User: The target is transglycosylase SLT domain 1 from an uncultured Caudovirales phage.

Target sequence: MPAHTEAATRGDCPQHHAILKRYGLPPKIFGPIAYRESRCSFTSISAIRKSTGRPDVGLLQIQGSWKTVTHRVCRLKPNENHIVALTRPDCQLRVAAYLYADGKGLGHWRATSGTHG

Starting nanobody, numbered sequentially: QVQLQQSGGGLVQAGGSLRLSCAASGRTSALKLMGWFRQAPGKEREFVGGIDLYEDTITYADSVRGRFTISRDDAKATVYLQMNSLKPEDTAVYYCATNYVGTDLPREEEYDIWGQGTQVTVSS

Predicted starting complex, target first:
Amino acid sequence: MPAHTEAATRGDCPQHHAILKRYGLPPKIFGPIAYRESRCSFTSISAIRKSTGRPDVGLLQIQGSWKTVTHRVCRLKPNENHIVALTRPDCQLRVAAYLYADGKGLGHWRATSGTHG
Amino acid sequence: QVQLQQSGGGLVQAGGSLRLSCAASGRTSALKLMGWFRQAPGKEREFVGGIDLYEDTITYADSVRGRFTISRDDAKATVYLQMNSLKPEDTAVYYCATNYVGTDLPREEEYDIWGQGTQVTVSS
């Protein structure tokens, strides 16, 4: 109870470090990003962006415009809603791992990672 | 962007040893899983063993545990399968496979990139 509450307020989402690591996402890097993006919540959904017509979704605020990537990486059935799927931890972190590995690395989270080119 | 080149197969008598190699080329630094699978004639392809390259954890199929060993050489972007105490039932085409994303080493669907396969034949 108190320890759970303290972990939620540390600014690096310690409750998610093990699952971040399991998906190849370094917790020292992605813990603080997750806090800034969603306050550690897998079910966080942002306002819809006018430019894409889609929200940002989940712990790491994956852009909803990644529909094709999300379907492939999360192995979604053709009729599954990829926005809903991105609220699931497995799908969220698979897409995040894909983006992290794609050559842009932390560029997908530039505003919240503290990375400067 | 990643290609896998396999080597090291062949014919060996029962009780013998072989070492298989799986060398990755291209964008190799972010690879997450490296798995070994095998397919005997008339059988479905099955998991042999694999390594999570990020967590540095290794899993073996029950049928090979204690006889096969996985190791890695990061400088060469290569993973090895050392096969000892080989039995005729180990005869199969062996495949290595990898991906940038994945957590479930035995599951074939985790792997998008596959090597060409190498034949291992264990004679009685």

Expert: All structures and binding effects here are computed predictions, not experimental findings.

User: The binder's Tyr54, in CDR2, rests against target Lys21, Gly24 and Pro26. Is there any binding benefit from Y54R?

Expert: None. It's predicted to be a major liability, with no reliable binding position. A flat ring probably suits this glycine and proline surface better than a flexible, positive side chain next to a lysine.

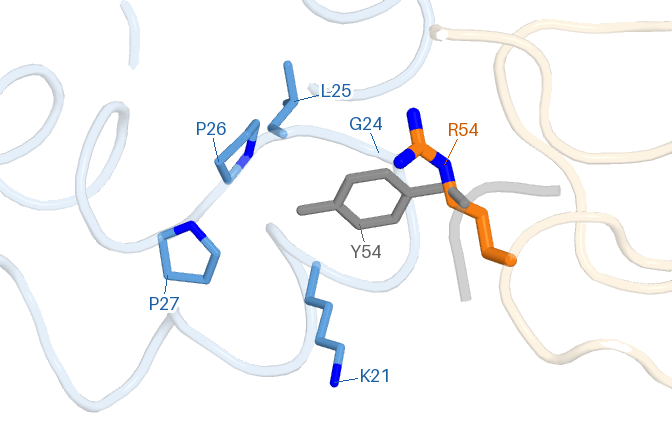
Y54R is shown with target Lys21, Gly24 and Pro26, the old side chain gray, the new one orange and target residues blue. Dashes in these pictures mark polar contacts in a single prediction; the discussion ignores those that don't recur across predictions.

User: Binder Asp52 only grazes target Arg22. Evaluate D52Y: better binder, worse binder, or equivalent?

Expert: A far worse binder, by prediction, and its placement becomes uncertain. Such a light contact doesn't explain that, though aspartate may support CDR2's shape or complement the arginine's charge.

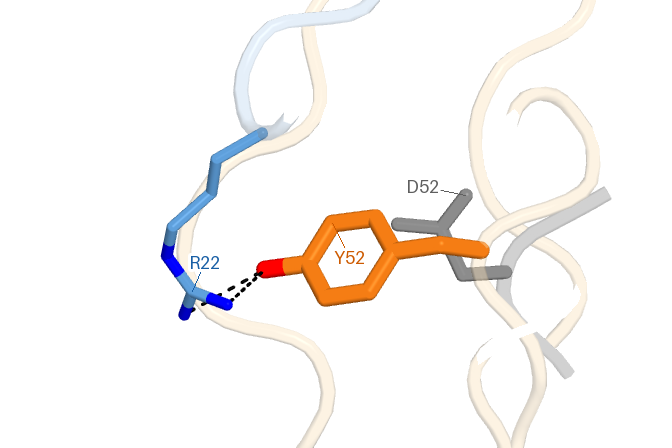
D52Y is shown beside target Arg22.

User: Back to the binder's Tyr54, lying on target Lys21, Gly24 and Pro26. True or false: Y54H weakens binding.

Expert: True, predicted binding becomes much weaker, and no convincing complex emerges. Histidine is aromatic, but may be too small and polar to replace tyrosine here.

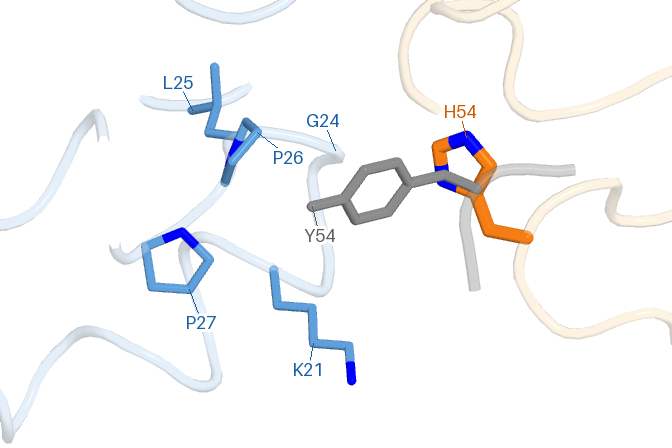
Y54H is shown with the target stretch from Gly24 to Pro27, plus Lys21.

User: Binder Glu110, in CDR3, forms salt bridges with target Arg75 and Arg94. Can I order E110I without worrying about losing binding?

Expert: No, binding is expected to drop sharply. The variant has no dependable fit, probably because isoleucine cannot pair with either arginine's charge.

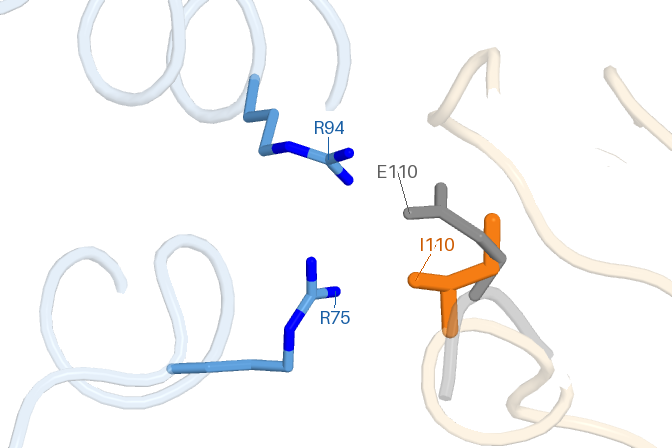
E110I is overlaid on the earlier design's pose, with target Arg75 and Arg94.

User: Given binder Asp52's faint contact with target Arg22, would D52F outcompete the current lead?

Expert: No, it's predicted to lose badly, with no settled position on the target. Both aromatic swaps fail, which could reflect either added bulk or the missing carboxylate. The starting design remains the current lead.

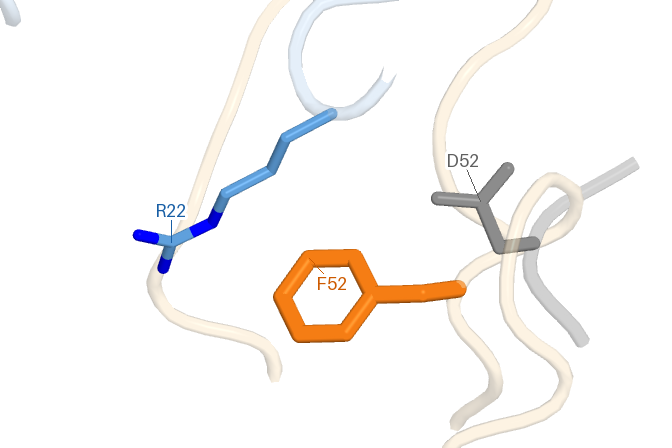
D52F is shown next to target Arg22.

User: Binder Arg107, in CDR3, sits near another positive residue, target Arg75. Assess whether R107L damages binding.

Expert: It doesn't; predicted binding improves, and the swap joins the current lead. Leucine hardly reaches target Arg75, so the gain likely comes from relieving charge repulsion rather than from new packing.

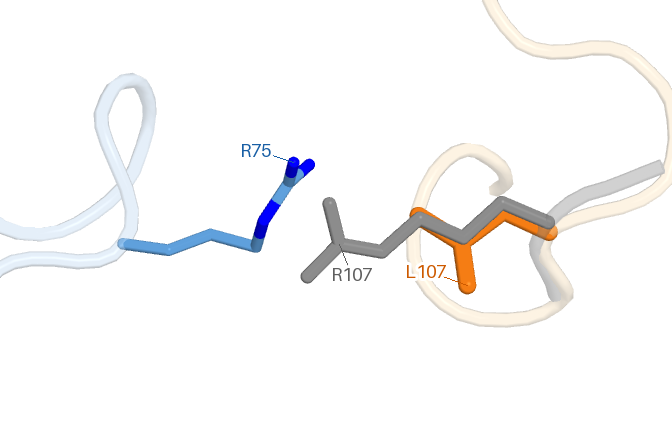
R107L is shown with target Arg75.

User: Binder Ala30, in CDR1, sits against target Ala101. Does A30M bring any binding benefit?

Expert: Yes, a predicted benefit. Methionine keeps that contact and also reaches the target's Tyr100. Its longer, flexible side chain probably covers nonpolar surface that alanine leaves exposed. The current lead now carries A30M/R107L.

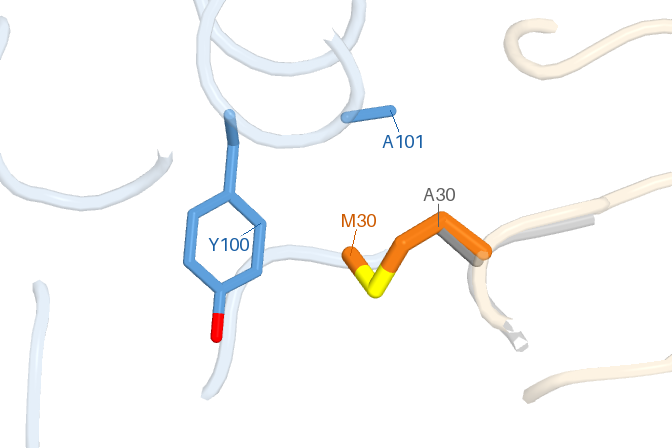
A30M is shown with target Tyr100 and Ala101.

User: This trial puts a small residue at binder Asp52, which brushes target Arg22. Is D52S better, worse, or equivalent?

Expert: Far worse in the prediction, with no clear binding arrangement. Since serine fails too, bulk alone cannot explain the losses at this position. The aspartate itself seems to matter, perhaps for its charge or for holding the loop in shape.

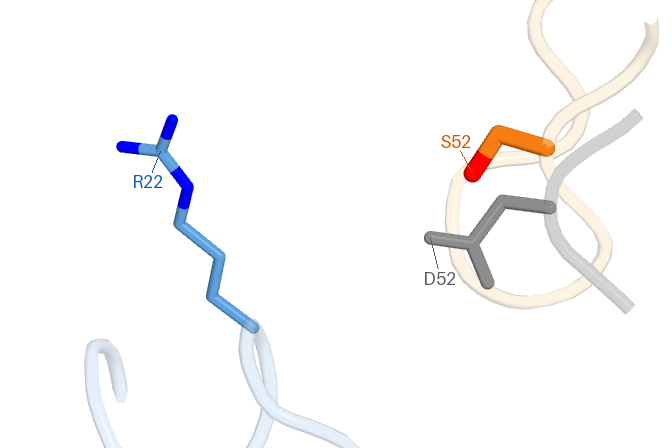
D52S is shown alongside target Arg22.

User: Binder Arg27, in CDR1, hydrogen-bonds to the backbone of target Ala101 and leans on target Asp102. True or false: R27E makes a weaker binder.

Expert: True, it's modelled as much weaker and can't be placed reliably. Glutamate cannot donate that hydrogen bond, and its charge probably repels the target's aspartate.

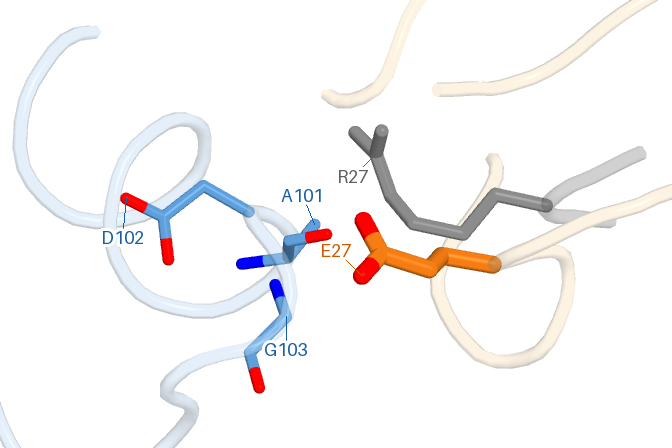
R27E is shown with target Ala101, Asp102 and Gly103.

User: Binder Thr103, in CDR3, nestles against target Arg22 and Tyr23. Can I order T103V without losing binding?

Expert: Yes, binding is predicted to improve. Valine touches the same two residues, with a methyl replacing threonine's hydroxyl. That likely suits the tyrosine ring and the arginine's hydrocarbon stem. The current lead becomes A30M/T103V/R107L.

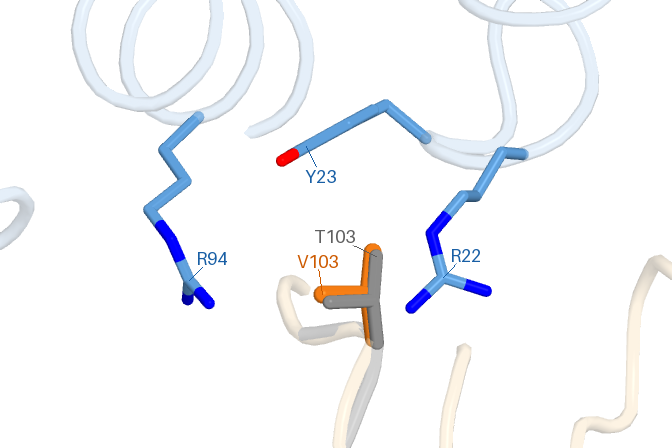
T103V is shown with target Arg22, Tyr23 and Arg94.

User: Binder Val101, also in CDR3, fits against target Arg94, Ala97 and Tyr98. Would V101S outcompete the current lead?

Expert: No, it's expected to lose by a wide margin. Serine still touches target Arg94 and adds a backbone hydrogen bond to it, while binder Arg27 gains one to the backbone of target Asp102. But the contacts with target Ala97 and Tyr98 vanish, suggesting that nonpolar packing matters more here than extra hydrogen bonds.

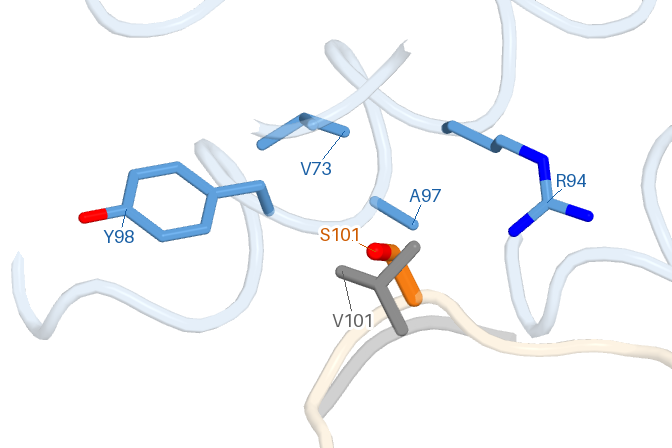
V101S is shown among target Val73, Arg94, Ala97 and Tyr98.

User: In the current lead, Tyr54 still covers target Lys21, Gly24 and Pro26. Assess whether Y54H damages binding in this background.

Expert: It does; predicted binding suffers, though less severely than in the earlier trial. Histidine holds on to target Lys21 and Gly24 but loses Pro26, and binder Arg27 no longer rests on target Asp102. The larger tyrosine ring probably spans this patch better.

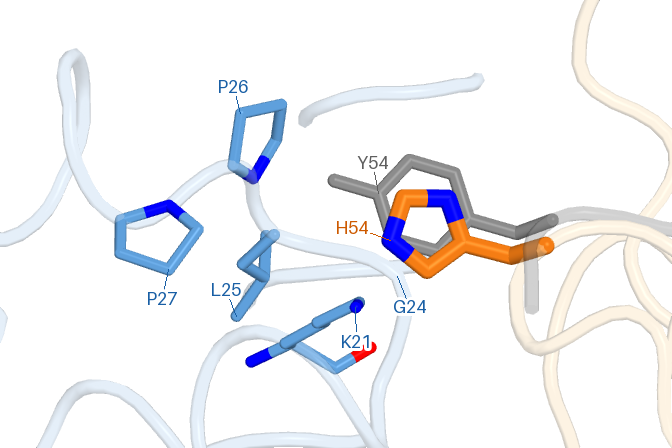
Y54H is shown near target Lys21, Gly24 and Pro26.

User: Binder Lys32, in CDR1, hydrogen-bonds to the backbone of target Arg22 and touches target Tyr23 and Gly24. Any binding benefit from K32E?

Expert: None. It's a severe predicted liability, leaving no trustworthy complex. Lysine can donate a hydrogen bond to a backbone carbonyl, whereas glutamate would likely repel that oxygen.

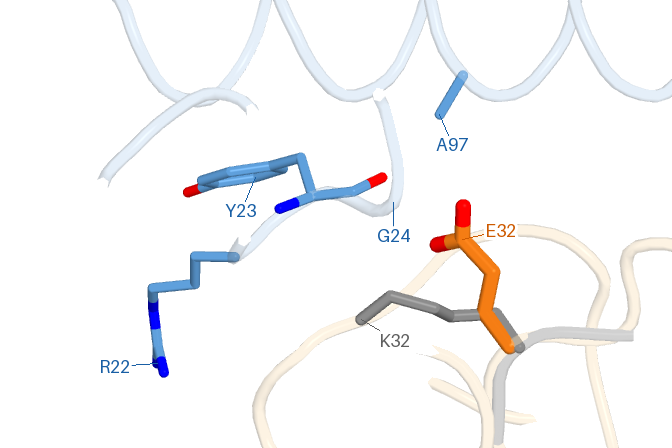
K32E is overlaid on the earlier design's pose, with target Arg22, Tyr23, Gly24 and Ala97.

User: Binder Tyr111, in CDR3, only skims target Arg75. Evaluate Y111H: better, worse, or equivalent?

Expert: It's computed to be a far worse binder, with its position unresolved. The original contact is too slight to explain this; tyrosine may instead brace CDR3.

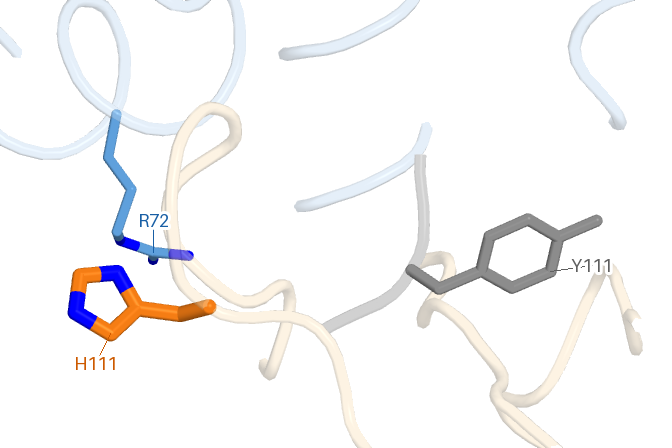
Y111H is overlaid on the earlier design's pose, with target Arg72.

User: Y111E puts a negative charge where that same binder tyrosine skims target Arg75. True or false: it weakens binding.

Expert: True, predicted binding falls steeply, again without a credible fit. A complementary charge evidently isn't enough, which is consistent with a structural role for the tyrosine.

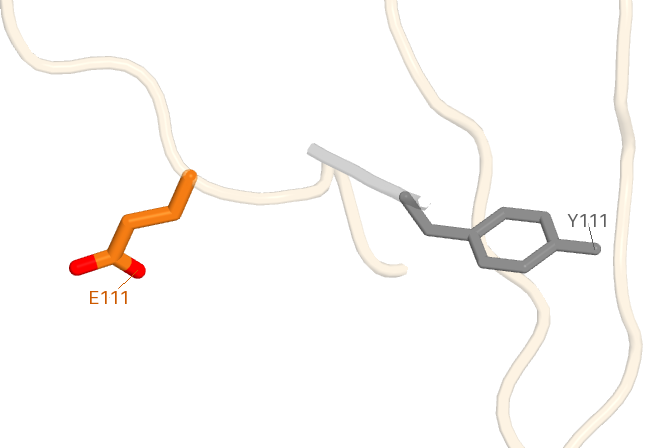
Y111E is overlaid on the earlier design's pose, with no target residue near enough to be drawn.

User: Binder Glu55, in CDR2, hydrogen-bonds to the backbone of target Arg22 in the starting design, but only brushes target Lys21 and Arg22 in the current lead. Can I safely order E55F?

Expert: No, expect a large drop in binding. Phenylalanine does lie against both target residues, but both are positive, so losing the negative charge probably costs more than the packing returns.

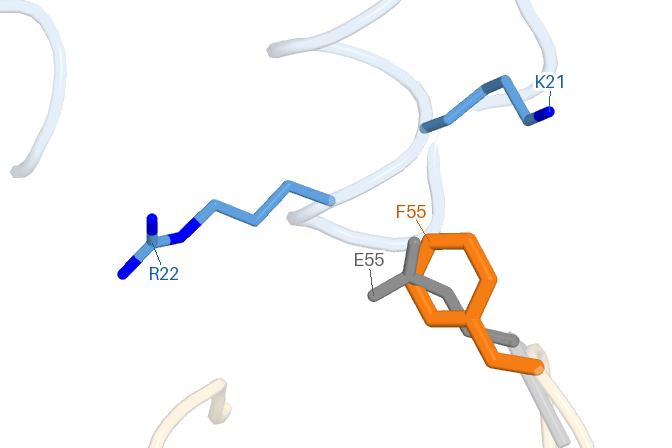
E55F is shown with target Lys21 and Arg22.

User: In the current lead, Glu110 forms a salt bridge with target Arg94. Would E110L win a competition for the target?

Expert: No, it's predicted to lose heavily, and no well-defined complex appears. As with isoleucine, a hydrophobic side chain seems unable to make up for the lost charge pairing.

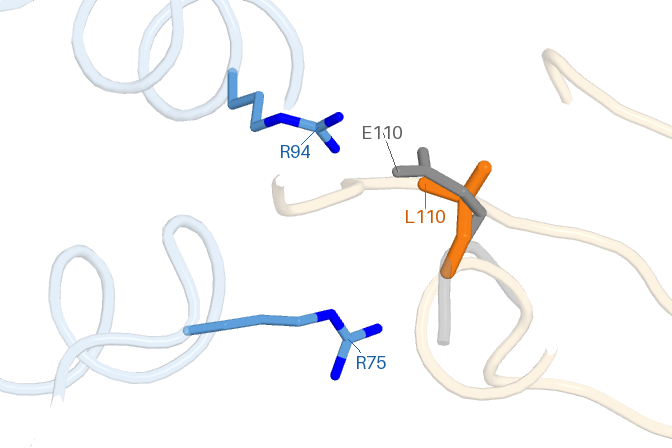
E110L is overlaid on the earlier design's pose, with target Arg75 and Arg94.

User: Which design comes out best overall?

Expert: The A30M/T103V/R107L variant, which is predicted to bind far better than the starting nanobody and has a confidently modelled interface.

Final sequence: QVQLQQSGGGLVQAGGSLRLSCAASGRTSMLKLMGWFRQAPGKEREFVGGIDLYEDTITYADSVRGRFTISRDDAKATVYLQMNSLKPEDTAVYYCATNYVGVDLPLEEEYDIWGQGTQVTVSS

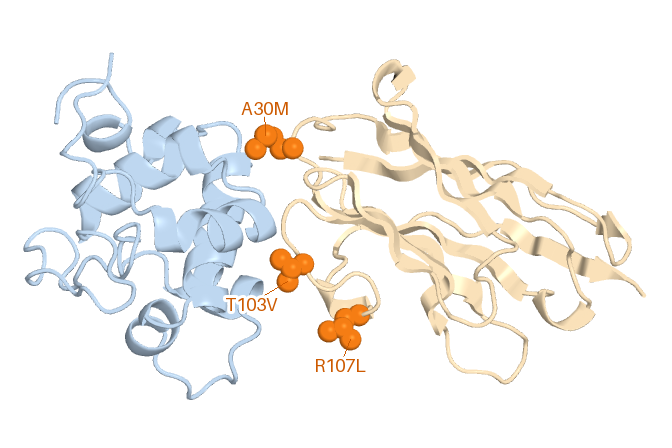
The whole final complex shows the target in pale blue and the binder in pale orange, with the A30M/T103V/R107L side chains as orange spheres.

User: What does this target want from a binder?

Expert: The predictions favor acidic residues facing the target's arginines. In the final design, binder Glu110 pairs with target Arg94, and binder Asp112 with target Arg72 and Arg75, while binder Glu109 makes a backbone hydrogen bond to target Arg75. Nearby, at binder position 107, neutral leucine is preferred to arginine.

They also favor nonpolar packing: binder Met30 on target Tyr100 and Ala101, binder Val101 on target Ala97 and Tyr98, and binder Val103 on target Arg22 and Tyr23. The binder's Tyr54 lies over target Gly24 and Pro26, and its own Tyr100 meets target Ala101.

Avoid adding negative charge indiscriminately: binder Arg27 and Lys32 donate hydrogen bonds to the target's backbone, and glutamate fares badly at both. Avoid trading binder Glu55 or Glu110 for hydrophobic residues, or Tyr54 and Val101 for more polar ones. Finally, the predictions favor keeping binder Asp52 and Tyr111, where every swap tried is costly despite their minimal contact with the target.